Side-chain substitutions in a minibinder against an IS200/IS605 family transposase

The target is an IS200/IS605 family transposase from Acidobacteriota.

Target sequence: MPANIHPACETGDIAMSHTHFLFHIVFATKDRRLLIANEWESELHAYISGIIKNHGGQTLEIGGMPDHLHIATQLDLKAGFPDLMRDVKASSSRWVRQNRLREFSWQRRYGAFTISESALEPVRRYIRNQKSHHLGQSFEDEYRSLLRKHRIAFEDEYLWA

Starting binder sequence: METDDYIYFRREDPNASYVGQIDKKTGSVALVDDDVGDPEVDKLVDKILKAFIKVREKLEKEAKENQ

In silico complex, binder last:
């Protein structure tokens, strides 16, 4: 049988091949300050992509604005999702502070949402078009919409802690 | 904190927000966490993702039985 007809990558077979899944991850700069400069945004995205790869994942799309970013990525859930997120945020903020902007920090908290195979390309396009998307919408409104779409209960005073 | 359609995960602190949830019908997961390294939150995220894997297994098995 050709592998492309009955692939081990029949990605829905998660019980047998361990835990590779698609995620949309979102997080922002501290207090949503406009800290990510256009001049080094691509370097930051590449640095984050490298961290994800070191944890067994593969970044499929990464984009954003000066105050936040979105990542579409394949992740190996066996590799420890909380450890991945702490490394992504801690290492990238250290890199930015040491090399680009001393006052940089991320806002605490992130949102992470699984995506189906059929939703992957729409999500990737949404991420590629972030600059256009935010001509008329703040990140705060976007994030609230994402949480409501995924039915996460939240209280406004704790959302940006 | 299981309903017919969802499994919800939250901290023991009644004032804390939910950490995440699983939609039992679709297997979709949404989670919100922070980078503090709180062992309680880490355990909840791990529980969410382990449950997610089991829900996906169940849905896939049911789809095969209904073919």
């Amino acid at each position: 049988m050709p592998a492309n007809i009955h692939p081990a990558c029949e990605t829905g077979d998660i019980a047998m091949s361990h835990t590779h899944f698609l995620f949309h991850i979102v997080f922002a700069t501290k207090d949503r300050r406009l800290l990510i400069a256009n001049e080094w945004e691509s370097e930051l995205h590449a640095y984050i992509s490298g961290i994800i790869k070191n944890h067994g994942g593969q970044t499929l799309e990464i984009g954003g604005m000066p105050d936040h970013l979105h990542i579409a990525t394949q992740l190996d859930l066996k590799a420890g999702f909380p450890d991945l997120m702490r490394d992504v945020k801690a290492s990238s903020s250290r890199w930015v502070r040491q090399n680009r902007l001393r006052e940089f920090s991320w806002q605490r908290r992130y949102g992470a949402f699984t995506i189906s195979e059929s939703a992957l390309e729409p999500v990737r396009r949404y991420i590629r078009n972030q600059k256009s998307h935010h001509l008329g919408q703040s990140f705060e409104d976007e994030y609230r919409s994402l949480l409501r779409k995924h039915r996460i209960a939240f209280e406004d005073e704790y959302l940006w802690a | 904190m299981e309903t017919d359609d969802y499994i919800y995960f939250r901290r023991e602190d009644p004032n804390a927000s939910y950490v995440g949830q699983i939609d039992k019908k679709t297997g979709s997961v949404a989670l919100v966490d922070d980078d503090v390294g709180d062992p309680e939150v880490d355990k909840l995220v791990d529980k969410i993702l382990k449950a997610f894997i089991k829900v996906r297994e169940k849905l896939e098995k049911e789809a095969k039985e209904n073919q």

All structures and binding outcomes here are computational predictions, and none has been measured experimentally.

The first variant is S28T, on the binder's third strand, where the serine only grazes target T114. If the binder takes on S28T, its engagement with the target will likely be preserved. Threonine makes the same marginal contact, so its extra methyl group seems to find nothing useful to cover. The starting design remains the baseline, meaning the best design so far, on which each variant is built.

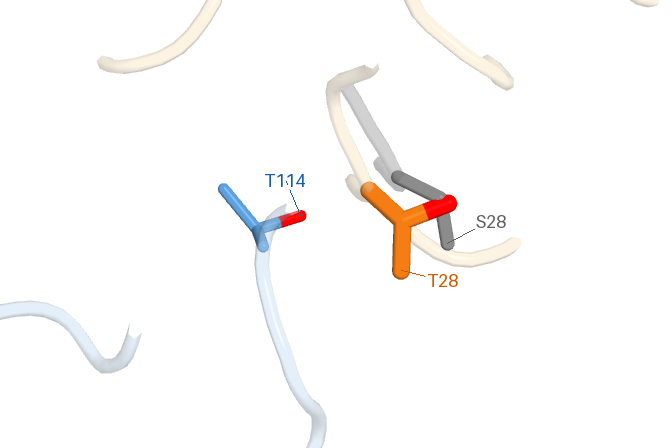
S28T beside target T114, with the old side chain in gray, the new one in orange and the target in blue. Only one of the repeated predictions is pictured each time, with dashes for its possible hydrogen bonds; the description keeps to bonds found in a majority of the models.

D33M sits further along that strand. The aspartate pairs backbone to backbone with target Y110, and also hydrogen bonds to it and rests against it. Following D33M, the binder is expected to bind about as tightly as the baseline. Methionine keeps the backbone pairing and the packing but loses the additional hydrogen bond, which suggests that the main chain does most of the work here. D33 stays.

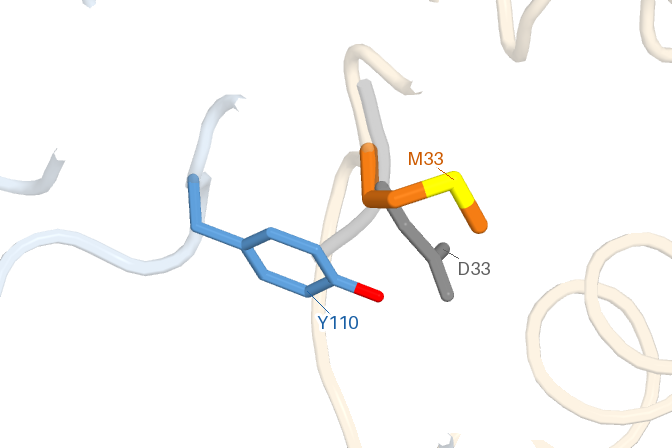
D33M shown with target Y110.

Q21R changes a glutamine on the binder's second strand that hydrogen bonds to the backbone of target H150. Set against the baseline, this variant has superior predicted binding. Arginine keeps that bond and also lies against target I152. Its longer side chain probably supplies some nonpolar contact while the polar tip still reaches the backbone. Q21R is carried forward.

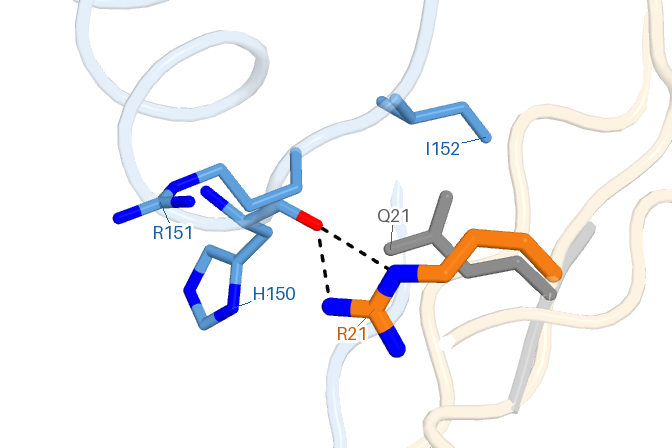
Q21R near target H150, R151 and I152.

F52Y is in the binder's helix, where the phenylalanine sits against target F21, L77 and T114. The complex bearing F52Y is likely tighter than the baseline complex. Tyrosine touches the same residues, while elsewhere binder D35 loses a salt bridge to target R108 and binder D46 loses contact with target P82. A hydroxyl may suit the partly polar edge of this patch, but the contacts do not explain the gain. Y52 joins the baseline.

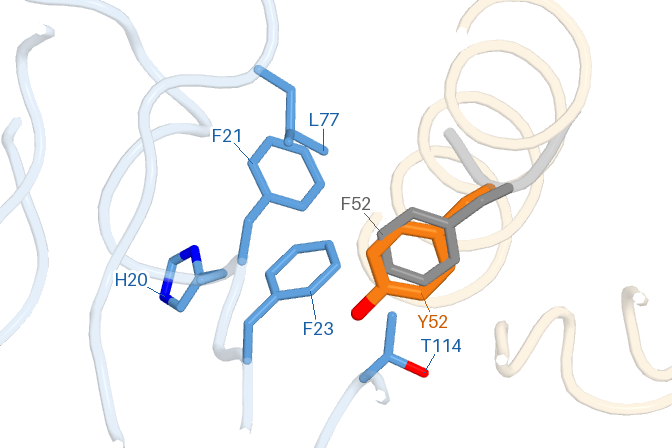
F52Y among target H20, F21, F23, L77 and T114.

S17P+D34I changes a binder loop serine that only brushes target R109 and a third-strand aspartate that leans on the same arginine. If the binder takes on both, its engagement will likely be enhanced. P17 meets target Y158, and I34 both contacts target Y110 and pairs with its backbone. Binder V36 gains a backbone hydrogen bond with target R108, and D46 returns to target P82. Meanwhile binder Y6 and Y8 let go of target R151, and D33 stops resting against target Y110. Isoleucine favors strand structure and may extend the pairing, while proline may stiffen the loop, but their shares cannot be separated. Both are carried forward.

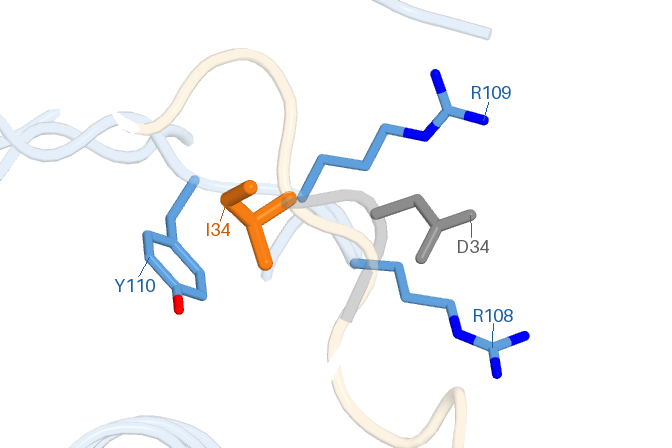
D34I alongside target R108, R109 and Y110.

E60D shortens a glutamate late in the binder's helix that has only faint contact with target H18 and T19. Following E60D, the binder is predicted to hold the target about as tightly as before. Aspartate has no lasting partner, and elsewhere binder D35 settles against target R109. The original contact is probably too slight to be missed. The baseline keeps E60.

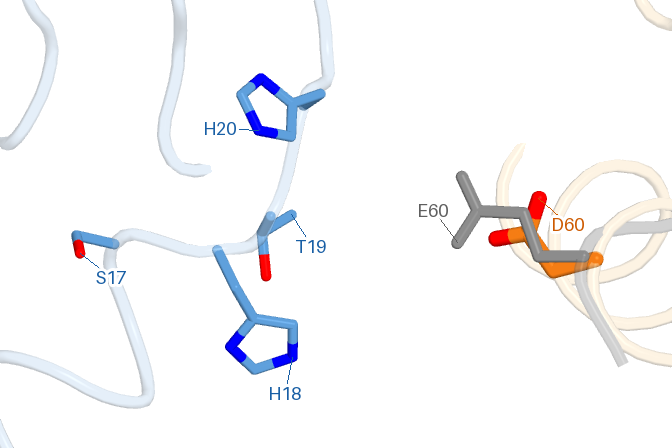
E60D with target S17, H18, T19 and H20.

E60T removes the charge from that same glutamate at the fringe of target H18 and T19. Compared with the baseline, its modeled binding is indistinguishable. Threonine also makes no persistent contact, and binder D35 again meets target R109. Neither length nor charge appears to count for much at position 60, and the substitution is not kept.

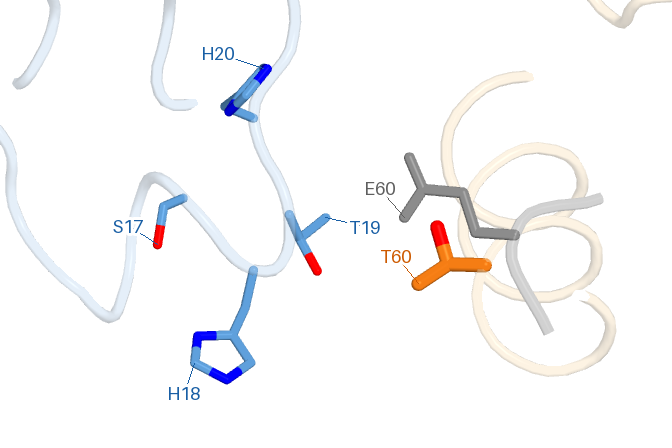
E60T and the target stretch from S17 to H20.

I34M replaces the binder isoleucine that lies against target Y110 and pairs with its backbone. The resulting complex is likely no different in strength from the baseline complex. Methionine retains both interactions, and binder A30 picks up target H150. A branched side chain is apparently optional here, since a flexible hydrophobic one serves too. I34 stays.

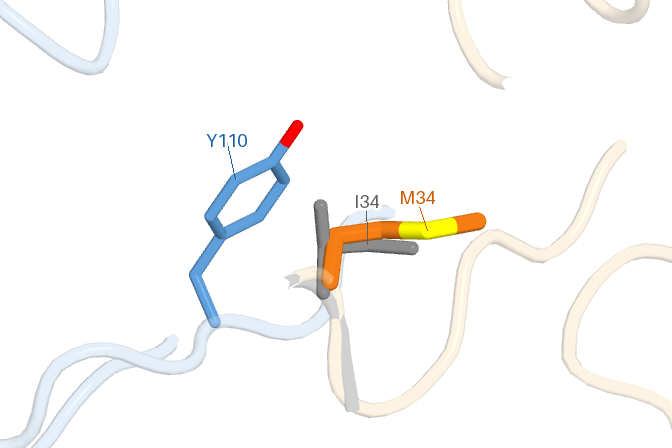
I34M next to target Y110.

D33E lengthens the binder aspartate, which in the current baseline pairs with the backbone of target Y110 and touches target L159. With D33E, engagement with the target will likely be impaired. Glutamate forms a salt bridge with target R109 and contacts target Y158, but its backbone bond to Y110 is gone. New contacts from binder R21 to the target R151 backbone and from D35 to target R109 do not make up for it. Methionine keeps the pairing in the earlier variant, so the likely problem is a longer acid being drawn toward the arginine and out of line. D33 is retained.

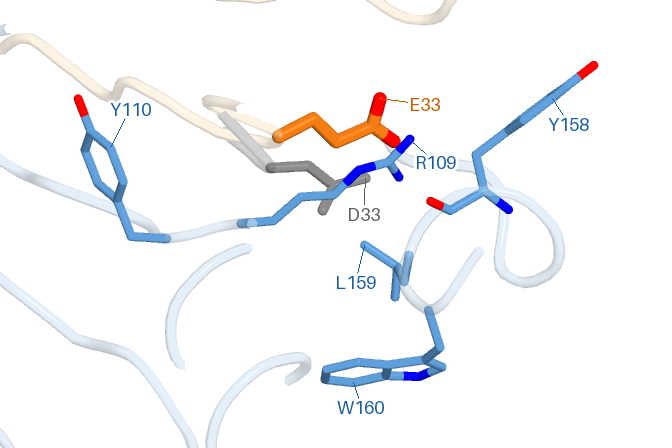
D33E among target R109, Y110, Y158, L159 and W160.

V29L enlarges a third-strand valine that rests on target T114 and hydrogen bonds to it through the main chain. Following V29L, the binder is expected to bind more tightly. Leucine keeps all of that and reaches target F23. Binder Y8 and R21 gain contact with target F154, and V36 with target M85. In exchange, binder V45 loses target F81, L49 loses target F23, and R56 loses its bond to the target H20 backbone. The extra carbon plausibly fills hydrophobic space beside F23 without disturbing the strand pairing. L29 enters the baseline.

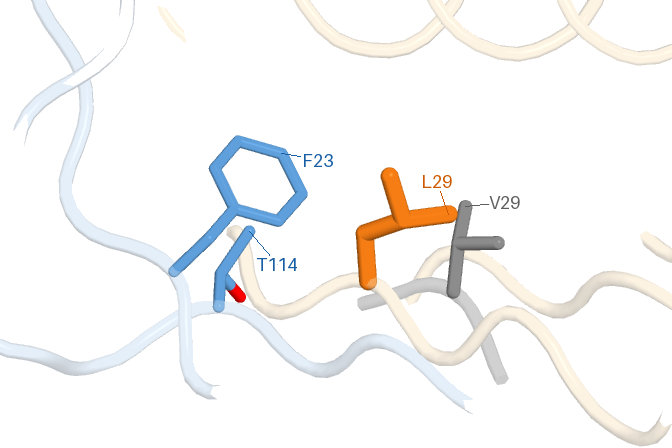
V29L with target F23 and T114.

L49F puts a ring in place of a binder helix leucine that contacts target L77 and F81. Set against the baseline, the variant is indistinguishable in predicted binding. Phenylalanine keeps both neighbors and adds target F23, and binder V45 regains target F81. The patch evidently has room for a larger group, but leucine may already cover it well enough. The baseline keeps L49.

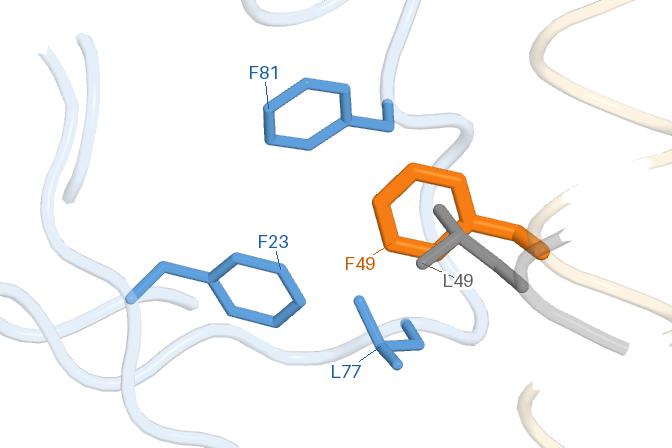
L49F amid target F23, L77 and F81.

L31D+Y52F alters both strand and helix. Binder L31 nestles against target F81 and A112 and pairs with the A112 backbone, while Y52 contacts target F21, L77 and T114. The complex bearing this pair is likely far looser than the baseline complex. No reliable bound arrangement emerges, so there are no new contacts to read. Earlier designs dock with F52, which points suspicion at the cost of burying a charge at position 31, although L31D is not tested alone. Neither substitution is kept.

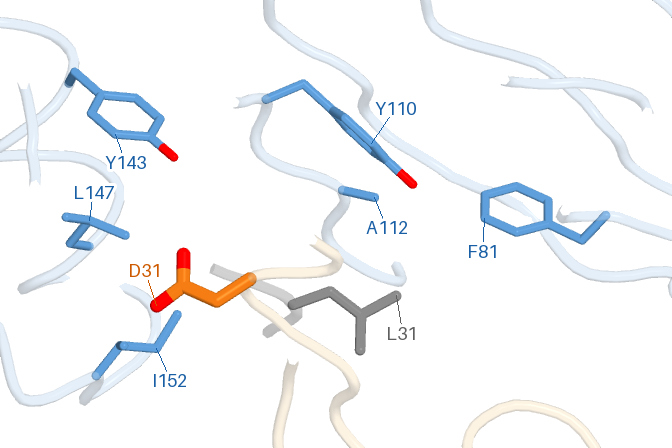
L31D with target F81, Y110, A112, Y143, L147 and I152.

I34E puts an acid where the binder isoleucine lies along target Y110 and bonds to its backbone. If the binder takes on I34E, its engagement will likely be severely impaired. Glutamate leaves Y110 for a salt bridge with target R109, and the whole binder shifts. Binder L31 now touches target Y110 and D35 forms a salt bridge with target K89, but Y8 and R21 lose target F154, and D33 loses a hydrogen bond to target Y143. As with D33E, an ion pair seems a poor trade for strand pairing. I34 remains.

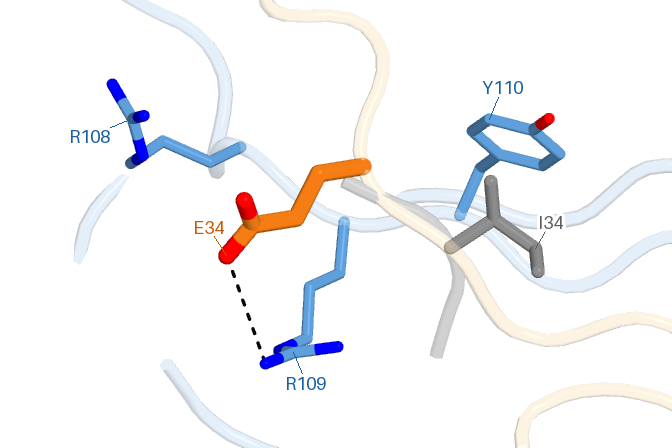
I34E beside target R108, R109 and Y110.

L29E replaces the binder leucine that contacts target F23 and T114 and makes main-chain bonds to the latter. Following L29E, the binder is predicted to bind much less tightly, and it cannot be placed on the target with any certainty. Valine and leucine both fit here, so the probable cause is a carboxylate having to shed its water next to an aromatic ring. The baseline keeps L29.

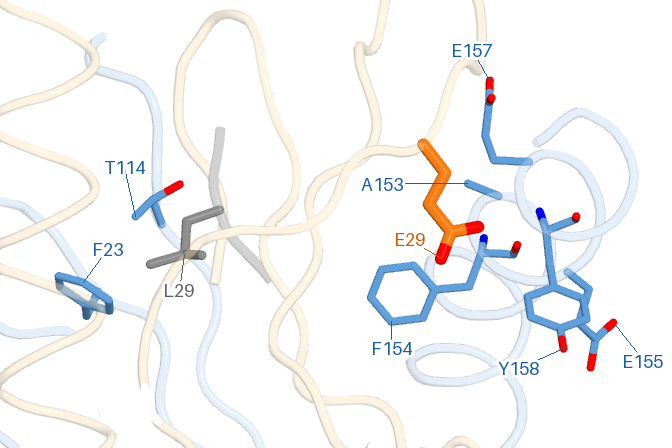
L29E laid onto the earlier design's pose, with target F23, T114, F154 and Y158 among the residues drawn.

R21Y exchanges the binder arginine, which by now rests against target F154. When this variant is compared with the baseline, its computed binding is about equal. Tyrosine holds no consistent contact with the target. Whatever arginine offers over glutamine in the earlier design, its contact seems dispensable in this one, and the contacts do not show why. R21 stays.

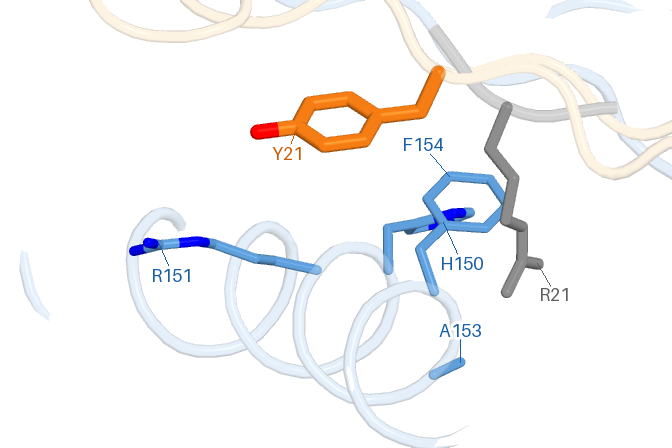
R21Y near target H150, R151, A153 and F154.

E57D shortens a glutamate in the binder's helix that has no regular partner on the target. The complex with E57D is likely about as tight as the baseline complex. Aspartate also stays clear of the target, as one would expect for a position outside the interface. The substitution is left out.

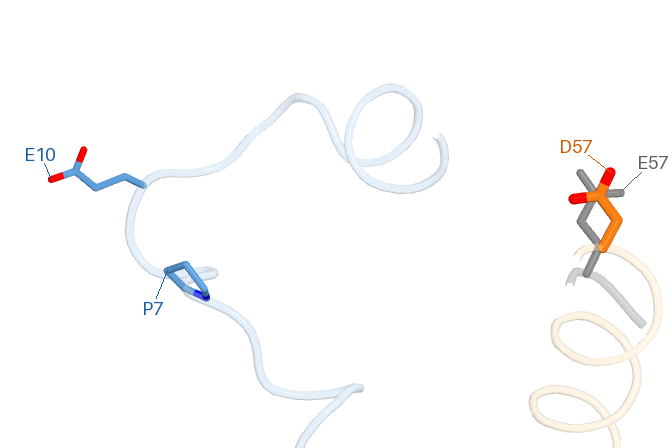
E57D shown with target P7 and E10.

I53H changes a binder helix isoleucine that sits against target F21 and L77. If the binder takes on I53H, its engagement will likely be weakened. Histidine keeps F21 but loses L77. Binder Y8 and R21 also come away from target F154, though V45 gains target F81. A flat, polar ring is presumably a poorer match for this greasy patch than a branched hydrocarbon. I53 is retained.

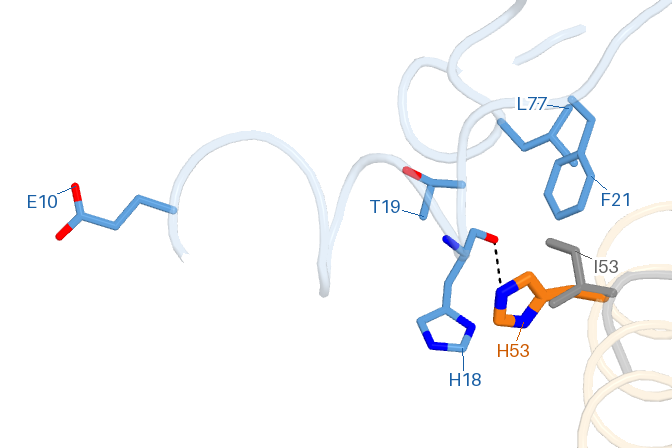
I53H with target E10, H18, T19, F21 and L77.

E57R reverses the charge on binder E57, which makes no sustained contact with the target. Following E57R, the binder is expected to bind about as tightly as the baseline. Arginine finds no partner either, supporting the view that position 57 contributes little to the interface. E57 stays.

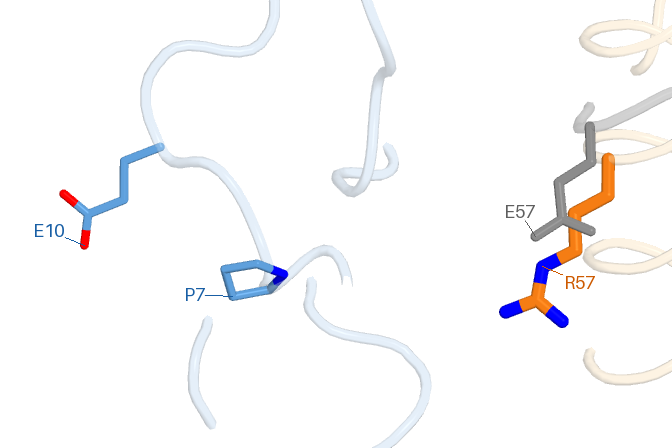
E57R shown with target P7 and E10.

The best design overall carries S17P+Q21R+V29L+D34I+F52Y. Its predicted binding is far better than that of the starting design, and its interface is modeled with confidence.

Final binder sequence: METDDYIYFRREDPNAPYVGRIDKKTGSLALVDIDVGDPEVDKLVDKILKAYIKVREKLEKEAKENQ

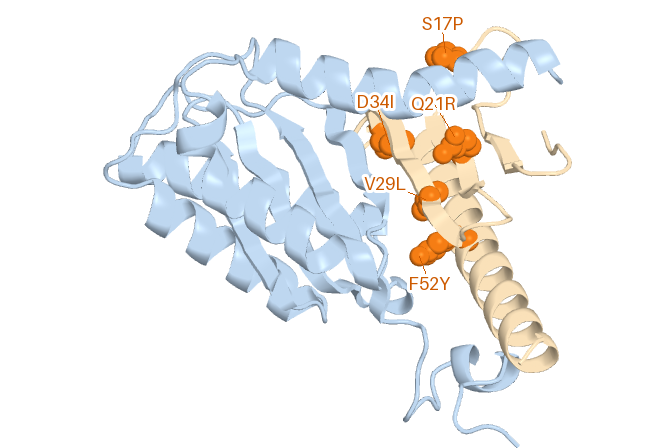
The whole final complex, with the target in pale blue, the binder in pale orange and the side chains that differ from the start as orange spheres.

What the predictions favor above all is a binder strand that pairs with the target's backbone: binder L29 with target T114, L31 with A112, D33 and I34 with Y110, and the following loop residue V36 with R108. Along this strand they favor hydrophobic side chains, with leucine over valine at 29, isoleucine or methionine at 34, and probably leucine at 31. Position 33 accepts aspartate or, in the starting design, methionine, both of which preserve the pairing.

They also favor a helix that covers target F21, L77 and F81, with leucine or phenylalanine at binder position 49, tyrosine over phenylalanine at 52, and isoleucine over histidine at 53. Around this core, binder D42 forms a salt bridge with target R86, and binder Y6, Y8 and Y18 meet the target helix bearing F154, E157 and Y158, though none of these is varied. Binder position 21 does as well with tyrosine as with arginine, and positions 28, 57 and 60 are indifferent to the substitutions tried.

The things to avoid, by these predictions, are glutamate at binder positions 29, 33 and 34, probably aspartate at 31, and histidine at 53. In particular, a salt bridge to target R109 is not expected to repay the loss of backbone pairing with target Y110.